# Designing a minibinder against a sortilin N-terminal domain-containing protein

The target is a sortilin N-terminal domain-containing protein from a Chloroflexota bacterium, and the sequence used here may be just one domain of it.

Target sequence: MMEGQPSRIVLIIDYSEPPNIYVGTRGNGLFRANALDPKEWSRIAWPPEFDSVRSVAVHPTNPDILAITQNGRIFVTFDGGSSWIELPNPEYMIENVIHQAGAIELVVTGEVAPQVCVGTDVGVWCHDLSLE

The site is made of β-strands and their adjoining loops, including target residues Ser7 to Asp14 and Glu40 to Arg43. We begin with an 80-residue minibinder that cannot be placed reliably on the target.

Starting sequence: VSDDEDAFLELLAVLLEMGASAELHVKLNNGTSFRIDLDDDPREALRRIARRARRSGSRDWRLLRSFFEALLERMEERRR

Here is the predicted structure of the unmutated complex.
């Protein structure tokens, strides 16, 4: 069989102070560390449920709220990765056309109704989030 | 303090050395994003990016350099 399957590693630095660095892996979940001194890593999304993380977005003012994509599916946490809620992805559901969720942006609109927006090659979709 | 750090960097080094290729997707605080291909020779690709980061005065590039240098150091420790 032909070899050479690529491994994707996603690396993101957030807006926090101090900043966090996140590394999403293929097969090993999502890790976070202090980006100023990336020596103490914590796993915040665990295999087998969350093994191949493609994109990460972090709430602008609350690092406990973040969203990830995995295999075209979108997940959000409100407790720093202790639990995750899956959101629908309209592209994933469109008639055998496979589109991957692009960058995820977590946008706060209004005081209590943040949004998760997904940019794809066919458009942008946003999901309103409840803070409860 | 060292448990999760050692485990994660070791795991990442193993994954990069066992994989035939990899790509690293990077987001910066200002919203800029880019991709680094680690095909064929991940050590050389990381060294090239770390050298480029050294030339930049940007805070984000300094943070990325720190991570890349830590990863390179772990990968060198595995080379026997």
């Amino acid at each position: 069989m032909m070899e050479g399957q690529p491994s994707r590693i996603v690396l993101i630095i957030d807006y926090s102070e101090p900043p966090n660095i996140y590394v999403g892996t293929r097969g090993n979940g999502l890790f976070r560390a202090n980006a100023l001194d990336p020596k103490e890593w914590s796993r915040i999304a665990w295999p087998p449920e969350f093994d191949s993380v493609r994109s990460v977005a972090v709430h602008p003012t609350n690092p406990d709220i973040l969203a990830i994509t995995q295999n075209g599916r979108i997940f959000v946490t409100f407790d720093g990765g202790s639990s995750w809620i899956e959101l629908p992805n309209p592209e994933y559901m469109i008639e055998n056309v496979i589109h991957q969720a692009g960058a995820i942006e977590l946008v706060v609109t209004g005081e209590v109704a943040p949004q998760v927006c997904v940019g794809t090659d066919v458009g942008v979709w946003c999901h309103d989030l409840s803070l409860e | 303090v060292s448990d999760d750090e050692d485990a994660f960097l070791e795991l990442l080094a193993v994954l990069l050395e066992m994989g035939a290729s990899a790509e690293l997707h990077v987001k910066l605080n200002n919203g800029t994003s880019f991709r680094i291909d680690l095909d064929d020779d991940p050590r050389e690709a990381l060294r090239r990016i770390a050298r480029r980061a050294r030339r930049s005065g940007s805070r984000d590039w300094r943070l990325l350099r720190s991570f890349f240098e830590a990863l390179l150091e772990r990968m060198e420790e595995r080379r026997r």

Each round mutates the working design, the best one so far. The structures are computed rather than measured, so read every effect on binding as a prediction.

## Round 1: D3L

Would swapping the starting design for the D3L variant improve our binder? Yes, the predicted improvement is large, and this becomes the working design.

The binder now has a defined position on the target. Leu3, in its first strand, rests against target Phe31 and makes a backbone hydrogen bond with target Trp41. Aspartate is charged and a poor strand former, so replacing it plausibly helps the strand settle beside these aromatic residues.

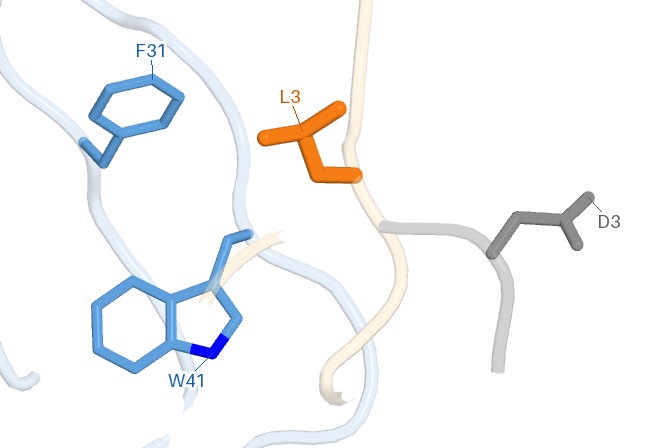
D3L beside target Phe31 and Trp41, with the old side chain gray, the new one orange and target residues blue. Here and below, any dashes link polar atoms that lie close in one sampled model; the text counts only contacts that most of the models share.

## Round 2: V1D/S21R/A22V

How would you characterize binding after V1D/S21R/A22V? It is predicted to be severely impaired, so we keep the working design.

Binder Val1 lay against target Trp46. In the binder's second strand, Ser21 hydrogen-bonded to the backbone of target Ser7, which binder Ala22 only grazed. The variant has no reliable placement. New charges or extra bulk could be responsible, but this round cannot separate them.

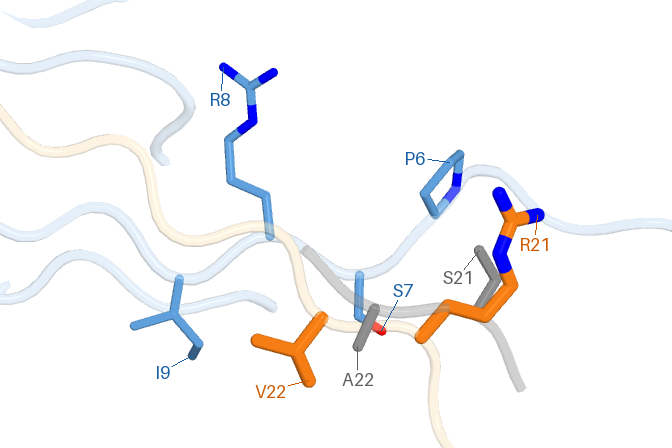
S21R and A22V near target Pro6, Ser7, Arg8 and Ile9.

## Round 3: F8N

Where does F8N stand relative to the working design? It falls far behind in predicted binding and is discarded.

Phe8, on the binder's first helix, nestles among target Val23, Phe31 and Trp41. With asparagine there, no convincing complex emerges. A small polar amide is probably a poor substitute for a ring covering this hydrophobic patch.

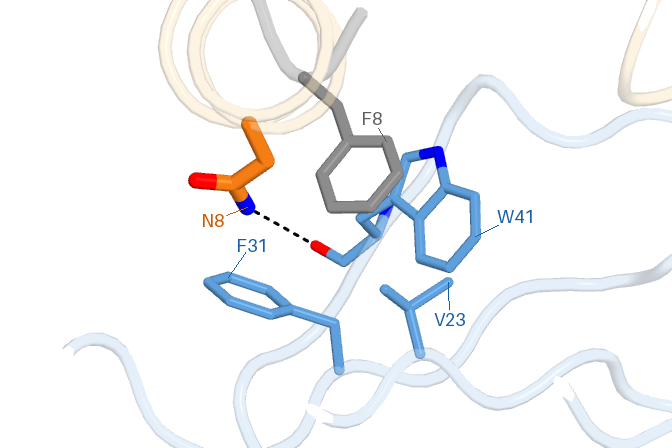
F8N with target Val23, Phe31 and Trp41.

## Round 4: L3D/F8V/K27W

What does L3D/F8V/K27W do to affinity? It lowers predicted affinity sharply, and the working design stays.

Restoring the binder's Asp3 removes its contacts with target Phe31 and Trp41, while binder Val8 still reaches the hydrophobic patch. In the second strand, Trp27 keeps its backbone bond and adds packing against target Arg8 and Val10, but loses lysine's salt bridge to target Glu105 and hydrogen bond to target Val56. Undoing round 1 is a likely cost, though all three mutations may contribute.

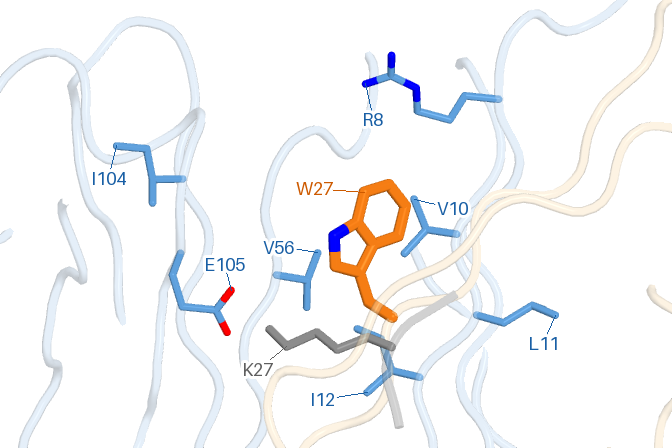
K27W among target Arg8, Val10, Ile12, Val56 and Glu105.

## Round 5: L11I/E23R/K27L

Is L11I/E23R/K27L positive, negative or null for affinity? Most likely negative, by prediction, so we leave it behind.

Binder Leu11 sat against target Asn28 and Phe31, whereas isoleucine only brushes the target. Binder positions 23 and 27 keep their backbone hydrogen bonds but lose salt bridges to target Arg8 and Glu105, respectively. Since strand pairing survives, the cost probably lies in side-chain packing, charge or both.

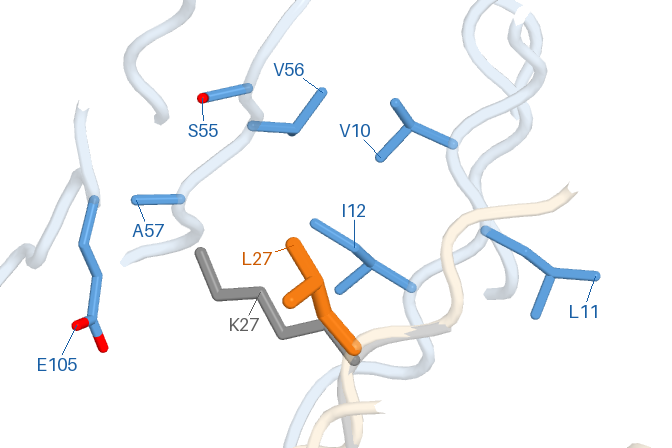
K27L near target Leu11, Ile12, Val56 and Glu105.

## Round 6: L15V/R59F/F68A

Would we gain by adopting L15V/R59F/F68A? No, it is a large predicted setback, and we pass it over.

Binder position 15 trades packing against target Thr25 for a backbone hydrogen bond to target Ser7. On the binder's third helix, Phe59 reaches target Leu36 but gives up arginine's salt bridge to target Glu17, and Ala68 loses the ring's contact with target Leu11. Binder Leu63 also leaves target Leu36. Thinner hydrophobic packing is a plausible cause, with no single mutation isolated.

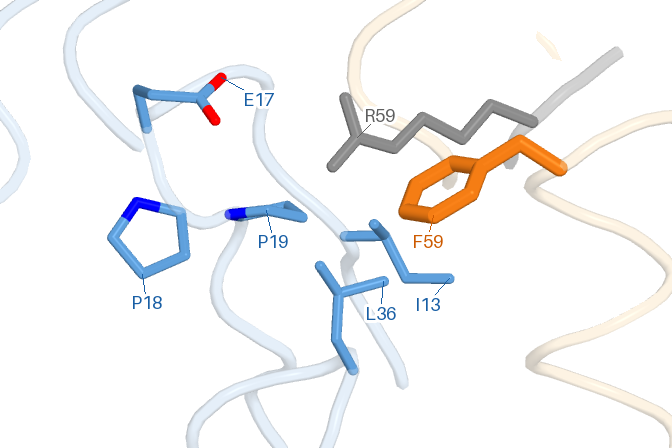
R59F near target Glu17, Pro19 and Leu36.

## Round 7: L3V

How does binding fare with L3V? It is essentially unchanged in the prediction, so Leu3 stays.

Binder Val3 keeps the backbone bond to target Trp41 but no longer meets target Phe31. That refines round 1: an uncharged residue comfortable in a strand seems to matter more than the Phe31 contact itself.

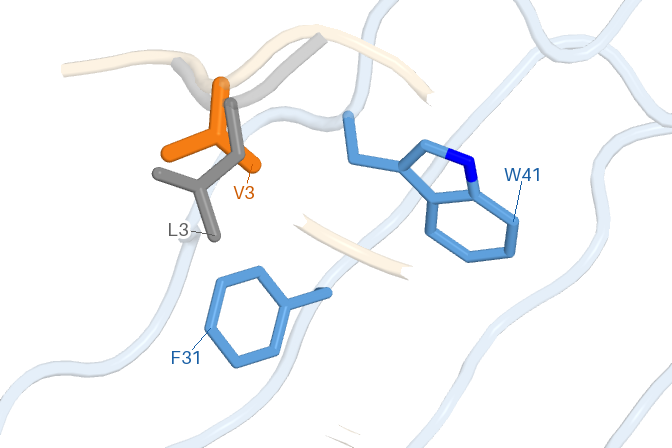
L3V beside target Phe31 and Trp41.

## Round 8: L12A

Where would you place L12A against the working design? Its predicted binding is far behind, and we retain leucine.

Leu12, on the binder's first helix, contacts target Val23. Trimming it to alanine leaves the binder without a dependable position. The missing carbons probably fill space at the interface, and may support the binder's own fold too.

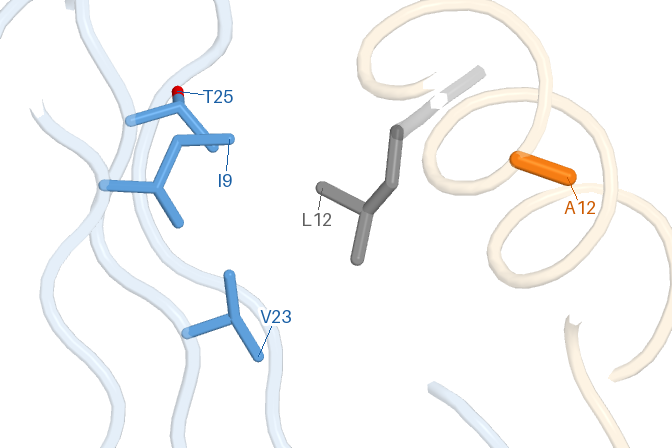
L12A with target Ile9, Val23 and Thr25.

## Round 9: F8L

What happens to affinity with F8L? It is predicted to drop, so Phe8 remains.

Binder Leu8 still touches target Phe31 and Trp41 but misses target Val23, and a new contact between binder Leu12 and target Ile9 does not make up the difference. Leucine costs less than asparagine did, suggesting that both hydrophobicity and the ring's reach count here.

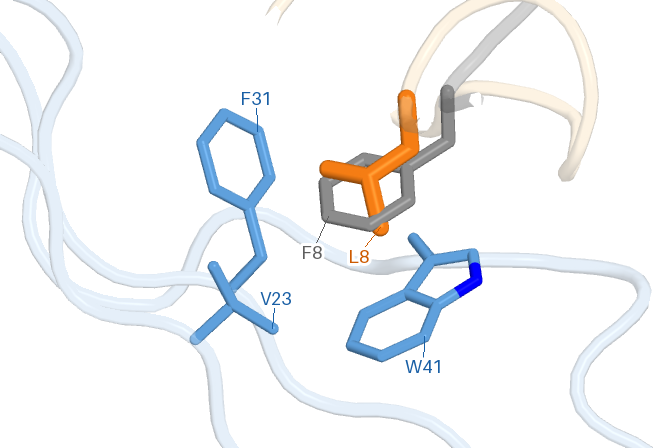
F8L with target Val23, Phe31 and Trp41.

## Round 10: L16F/E23K/R59K

Would you rate L16F/E23K/R59K positive, negative or null? Most likely strongly negative for predicted affinity, and none of it carries forward.

Binder Leu16 lay against target Ile9, while binder Glu23 and Arg59 formed salt bridges with target Arg8 and Glu17. The variant cannot be placed with confidence. Crowding by the new ring and repulsion between binder Lys23 and target Arg8 are both possible explanations.

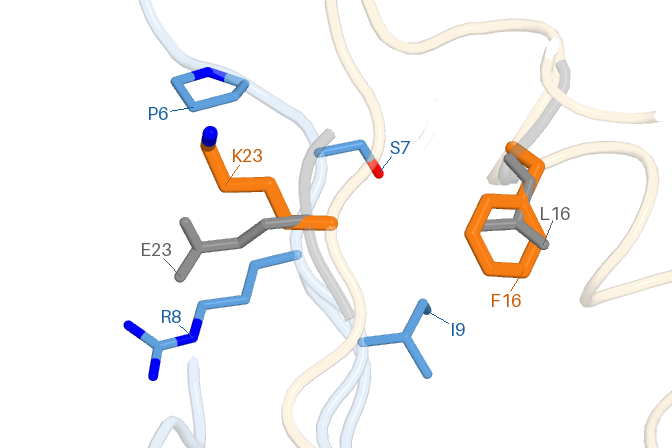
E23K and L16F near target Ser7, Arg8 and Ile9.

## Round 11: E5Y

Would switching to E5Y improve the binder? No, it is predicted to be a lateral move, so we keep Glu5.

At the start of the binder's first helix, both residues touch target Pro38 and bond to the backbone of target Lys39. Tyrosine packs against target Trp41 in place of Lys39, apparently an even exchange.

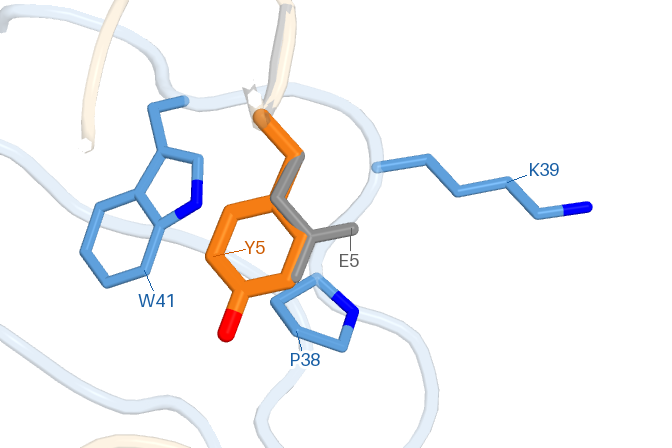
E5Y beside target Pro38, Lys39 and Trp41.

## Round 12: V1S/K27R/S33R

How would you describe binding after V1S/K27R/S33R? It is predicted to improve, and all three mutations enter the working design.

Binder Ser1 exchanges valine's packing against target Trp46 for a backbone hydrogen bond with target Arg43. Binder Arg27 keeps the salt bridge to target Glu105, adds backbone pairing with target Ile13, and bonds to the backbone of target Leu106 instead of Val56. In the binder's third strand, Arg33 also bridges to Glu105, where serine had no lasting contact.

The salt bridge between binder Glu23 and target Arg8 disappears, as does a like-charge encounter between binder Arg35 and that arginine. Longer strand pairing and better charge matching may both help, but the credit belongs to the set.

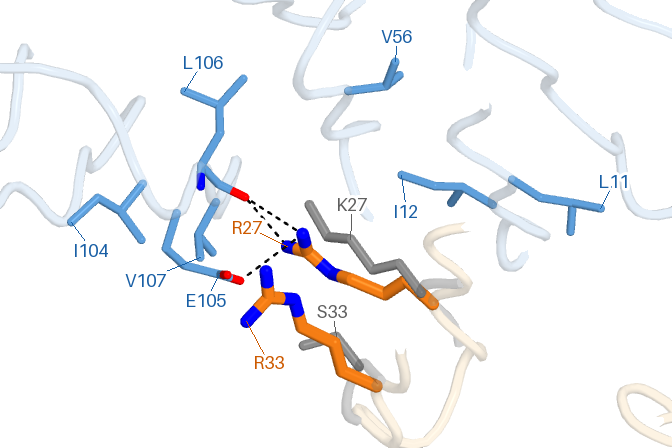
K27R and S33R near target Leu11, Val56, Glu105 and Leu106.

## Round 13: A22V

Where does A22V stand against this working design? Far behind in modeled binding, so alanine stays.

Binder Ala22 only grazes target Ser7, yet valine leaves no trustworthy complex. The contacts alone do not explain this; perhaps a branched side chain lacks room. The result suggests A22V could have been enough to cause the loss in round 2.

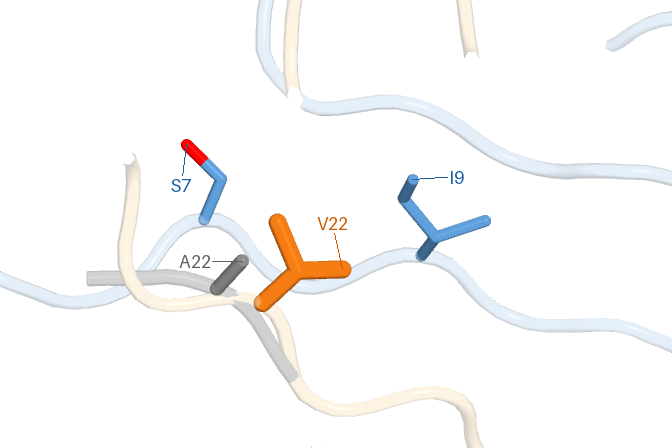
A22V beside target Ser7 and Ile9.

## Round 14: N29G

What does N29G do to affinity? It raises predicted affinity and joins the working design.

Asn29, in the loop after the binder's second strand, touched and hydrogen-bonded to target Asp14 and Tyr15. Glycine instead pairs with the backbone of target Ile13. Binder Leu28, Leu12 and Leu15 also gain packing against target Ile13, Ile9 and Asn28, respectively. Glycine's wider range of backbone angles may let the loop turn so that the binder sits more snugly.

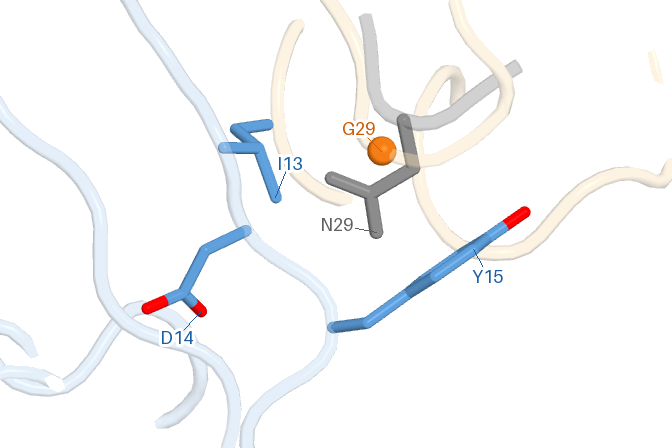
N29G with target Ile13, Asp14 and Tyr15.

## Round 15: E5L/R59Y/L64W

Is E5L/R59Y/L64W positive, negative or null? Most likely very negative for computed affinity, and we set it aside.

Binder Glu5, Arg59 and Leu64 contacted target Lys39, Pro19 and Leu11, respectively. Now no reliable arrangement appears. Tryptophan may be too bulky at position 64, but that mutation is not tested alone.

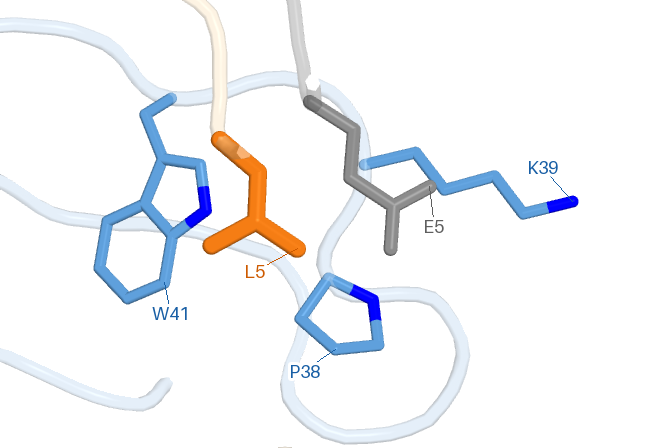
E5L near target Pro38, Lys39 and Trp41.

## Round 16: A7E

Would trading the working design for A7E help? No, the prediction is a sideways step, so Ala7 remains.

Neither residue makes a lasting target contact from this spot on the binder's first helix, which probably explains why the charge is tolerated. Binder Phe67 loses contact with target Val23 at no evident cost.

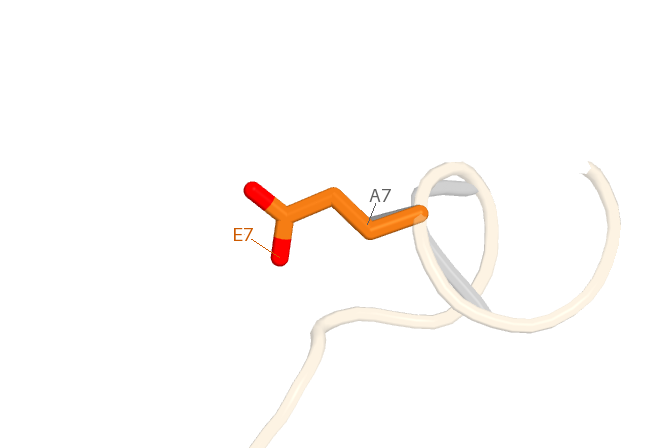
A7E, with no target residue close enough to draw.

## Round 17: D4L/L11A/L63F

How does binding respond to D4L/L11A/L63F? It is predicted to be greatly impaired, and the working design stands.

Binder Asp4 only skimmed target Lys39, but binder Leu11 covered target Asn28 and Phe31, and binder Leu63 fitted among target Ile13, Pro19, Ala35 and Leu36. The variant's placement is uncertain. Alanine may leave a gap, or phenylalanine may overfill a pocket; we cannot tell which mutation matters most.

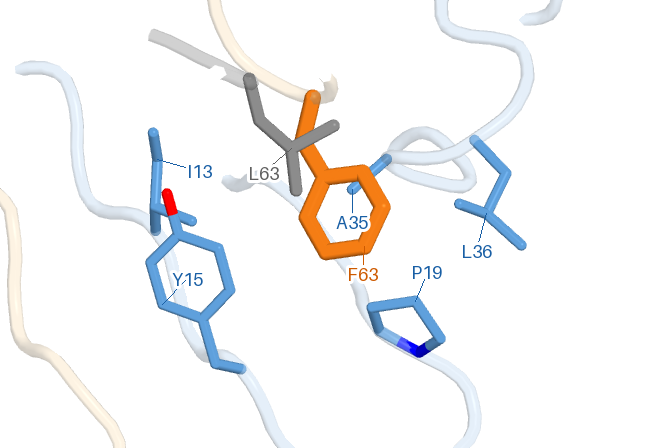
L63F among target Ile13, Pro19, Ala35 and Leu36.

## Round 18: L11M

Where does L11M land relative to the working design? Level with it in predicted binding, so we keep leucine.

Binder Met11 holds on to target Phe31 but loses target Asn28, and binder Phe67 leaves target Val23. A flexible hydrophobic side chain of similar size seems adequate here.

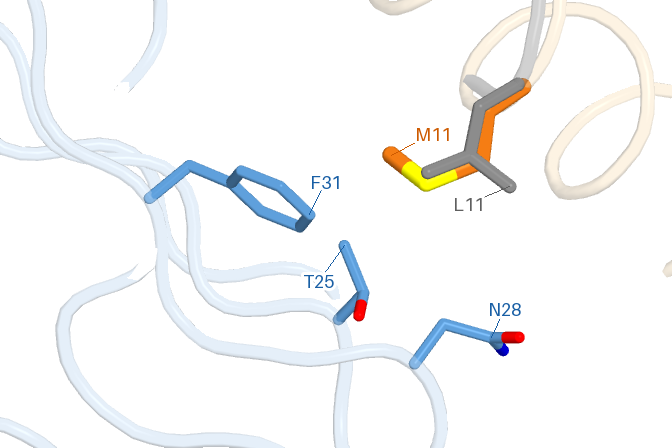
L11M near target Thr25, Asn28 and Phe31.

## Round 19: H25F

What effect does H25F have on affinity? Nothing meaningful: predicted affinity holds steady, and His25 stays.

Both residues, in the binder's second strand, lie against target Arg8 and make backbone hydrogen bonds with target Ile9 and Leu11. Exchanging one flat ring for another apparently preserves what this position provides.

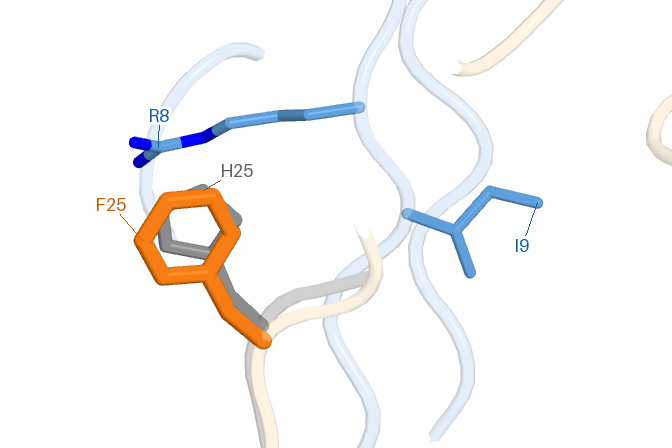
H25F beside target Arg8 and Ile9.

## What this target wants from a binder

The best design is the one from round 14, carrying V1S/L3/K27R/N29G/S33R, where Leu3 comes from D3L. Its predicted binding is far better than the start's, and its interface is modeled with confidence.

Final sequence: SSLDEDAFLELLAVLLEMGASAELHVRLGNGTRFRIDLDDDPREALRRIARRARRSGSRDWRLLRSFFEALLERMEERRR

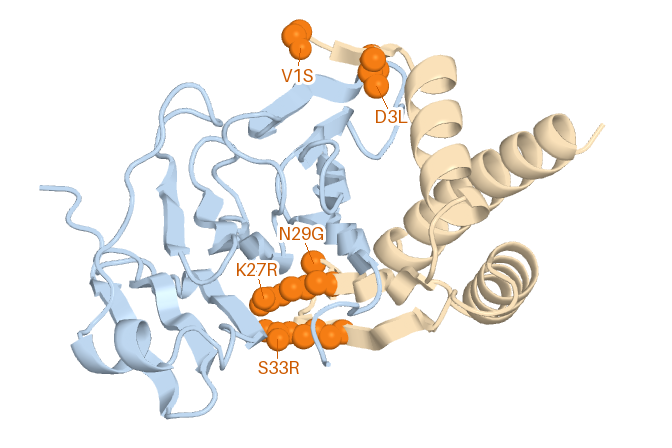
The final complex, with the target pale blue, the binder pale orange and side chains that differ from the start as orange spheres.

The predictions favor backbone pairing along two stretches of the target. Binder residues 21 to 29 run beside target Ser7 to Ile13, and binder residues 1 to 5 meet target Lys39 to Arg43. These binder segments do best with leucine or valine at 3, alanine at 22 and glycine at 29.

They also favor well-fitted hydrophobic side chains on the helices. Binder Phe8 covers target Val23, Phe31 and Trp41, with binder Leu11, Leu12 and Leu15 alongside. Binder Leu63 sits by target Ile13 and Leu36, while binder Leu64, Phe67 and Phe68 gather around target Leu11. Arginines at binder positions 27 and 33, favored as a set with Ser1, complement target Glu105.

There is some freedom at binder positions 5, 7, 11 and 25, each of which tolerates a substitution. The predictions argue against aspartate at 3, smaller or polar replacements for Phe8, trimming Leu12 and enlarging Ala22 to valine. Giving up the positive charge at 27 also looks unfavorable, though that evidence comes only from combined mutations.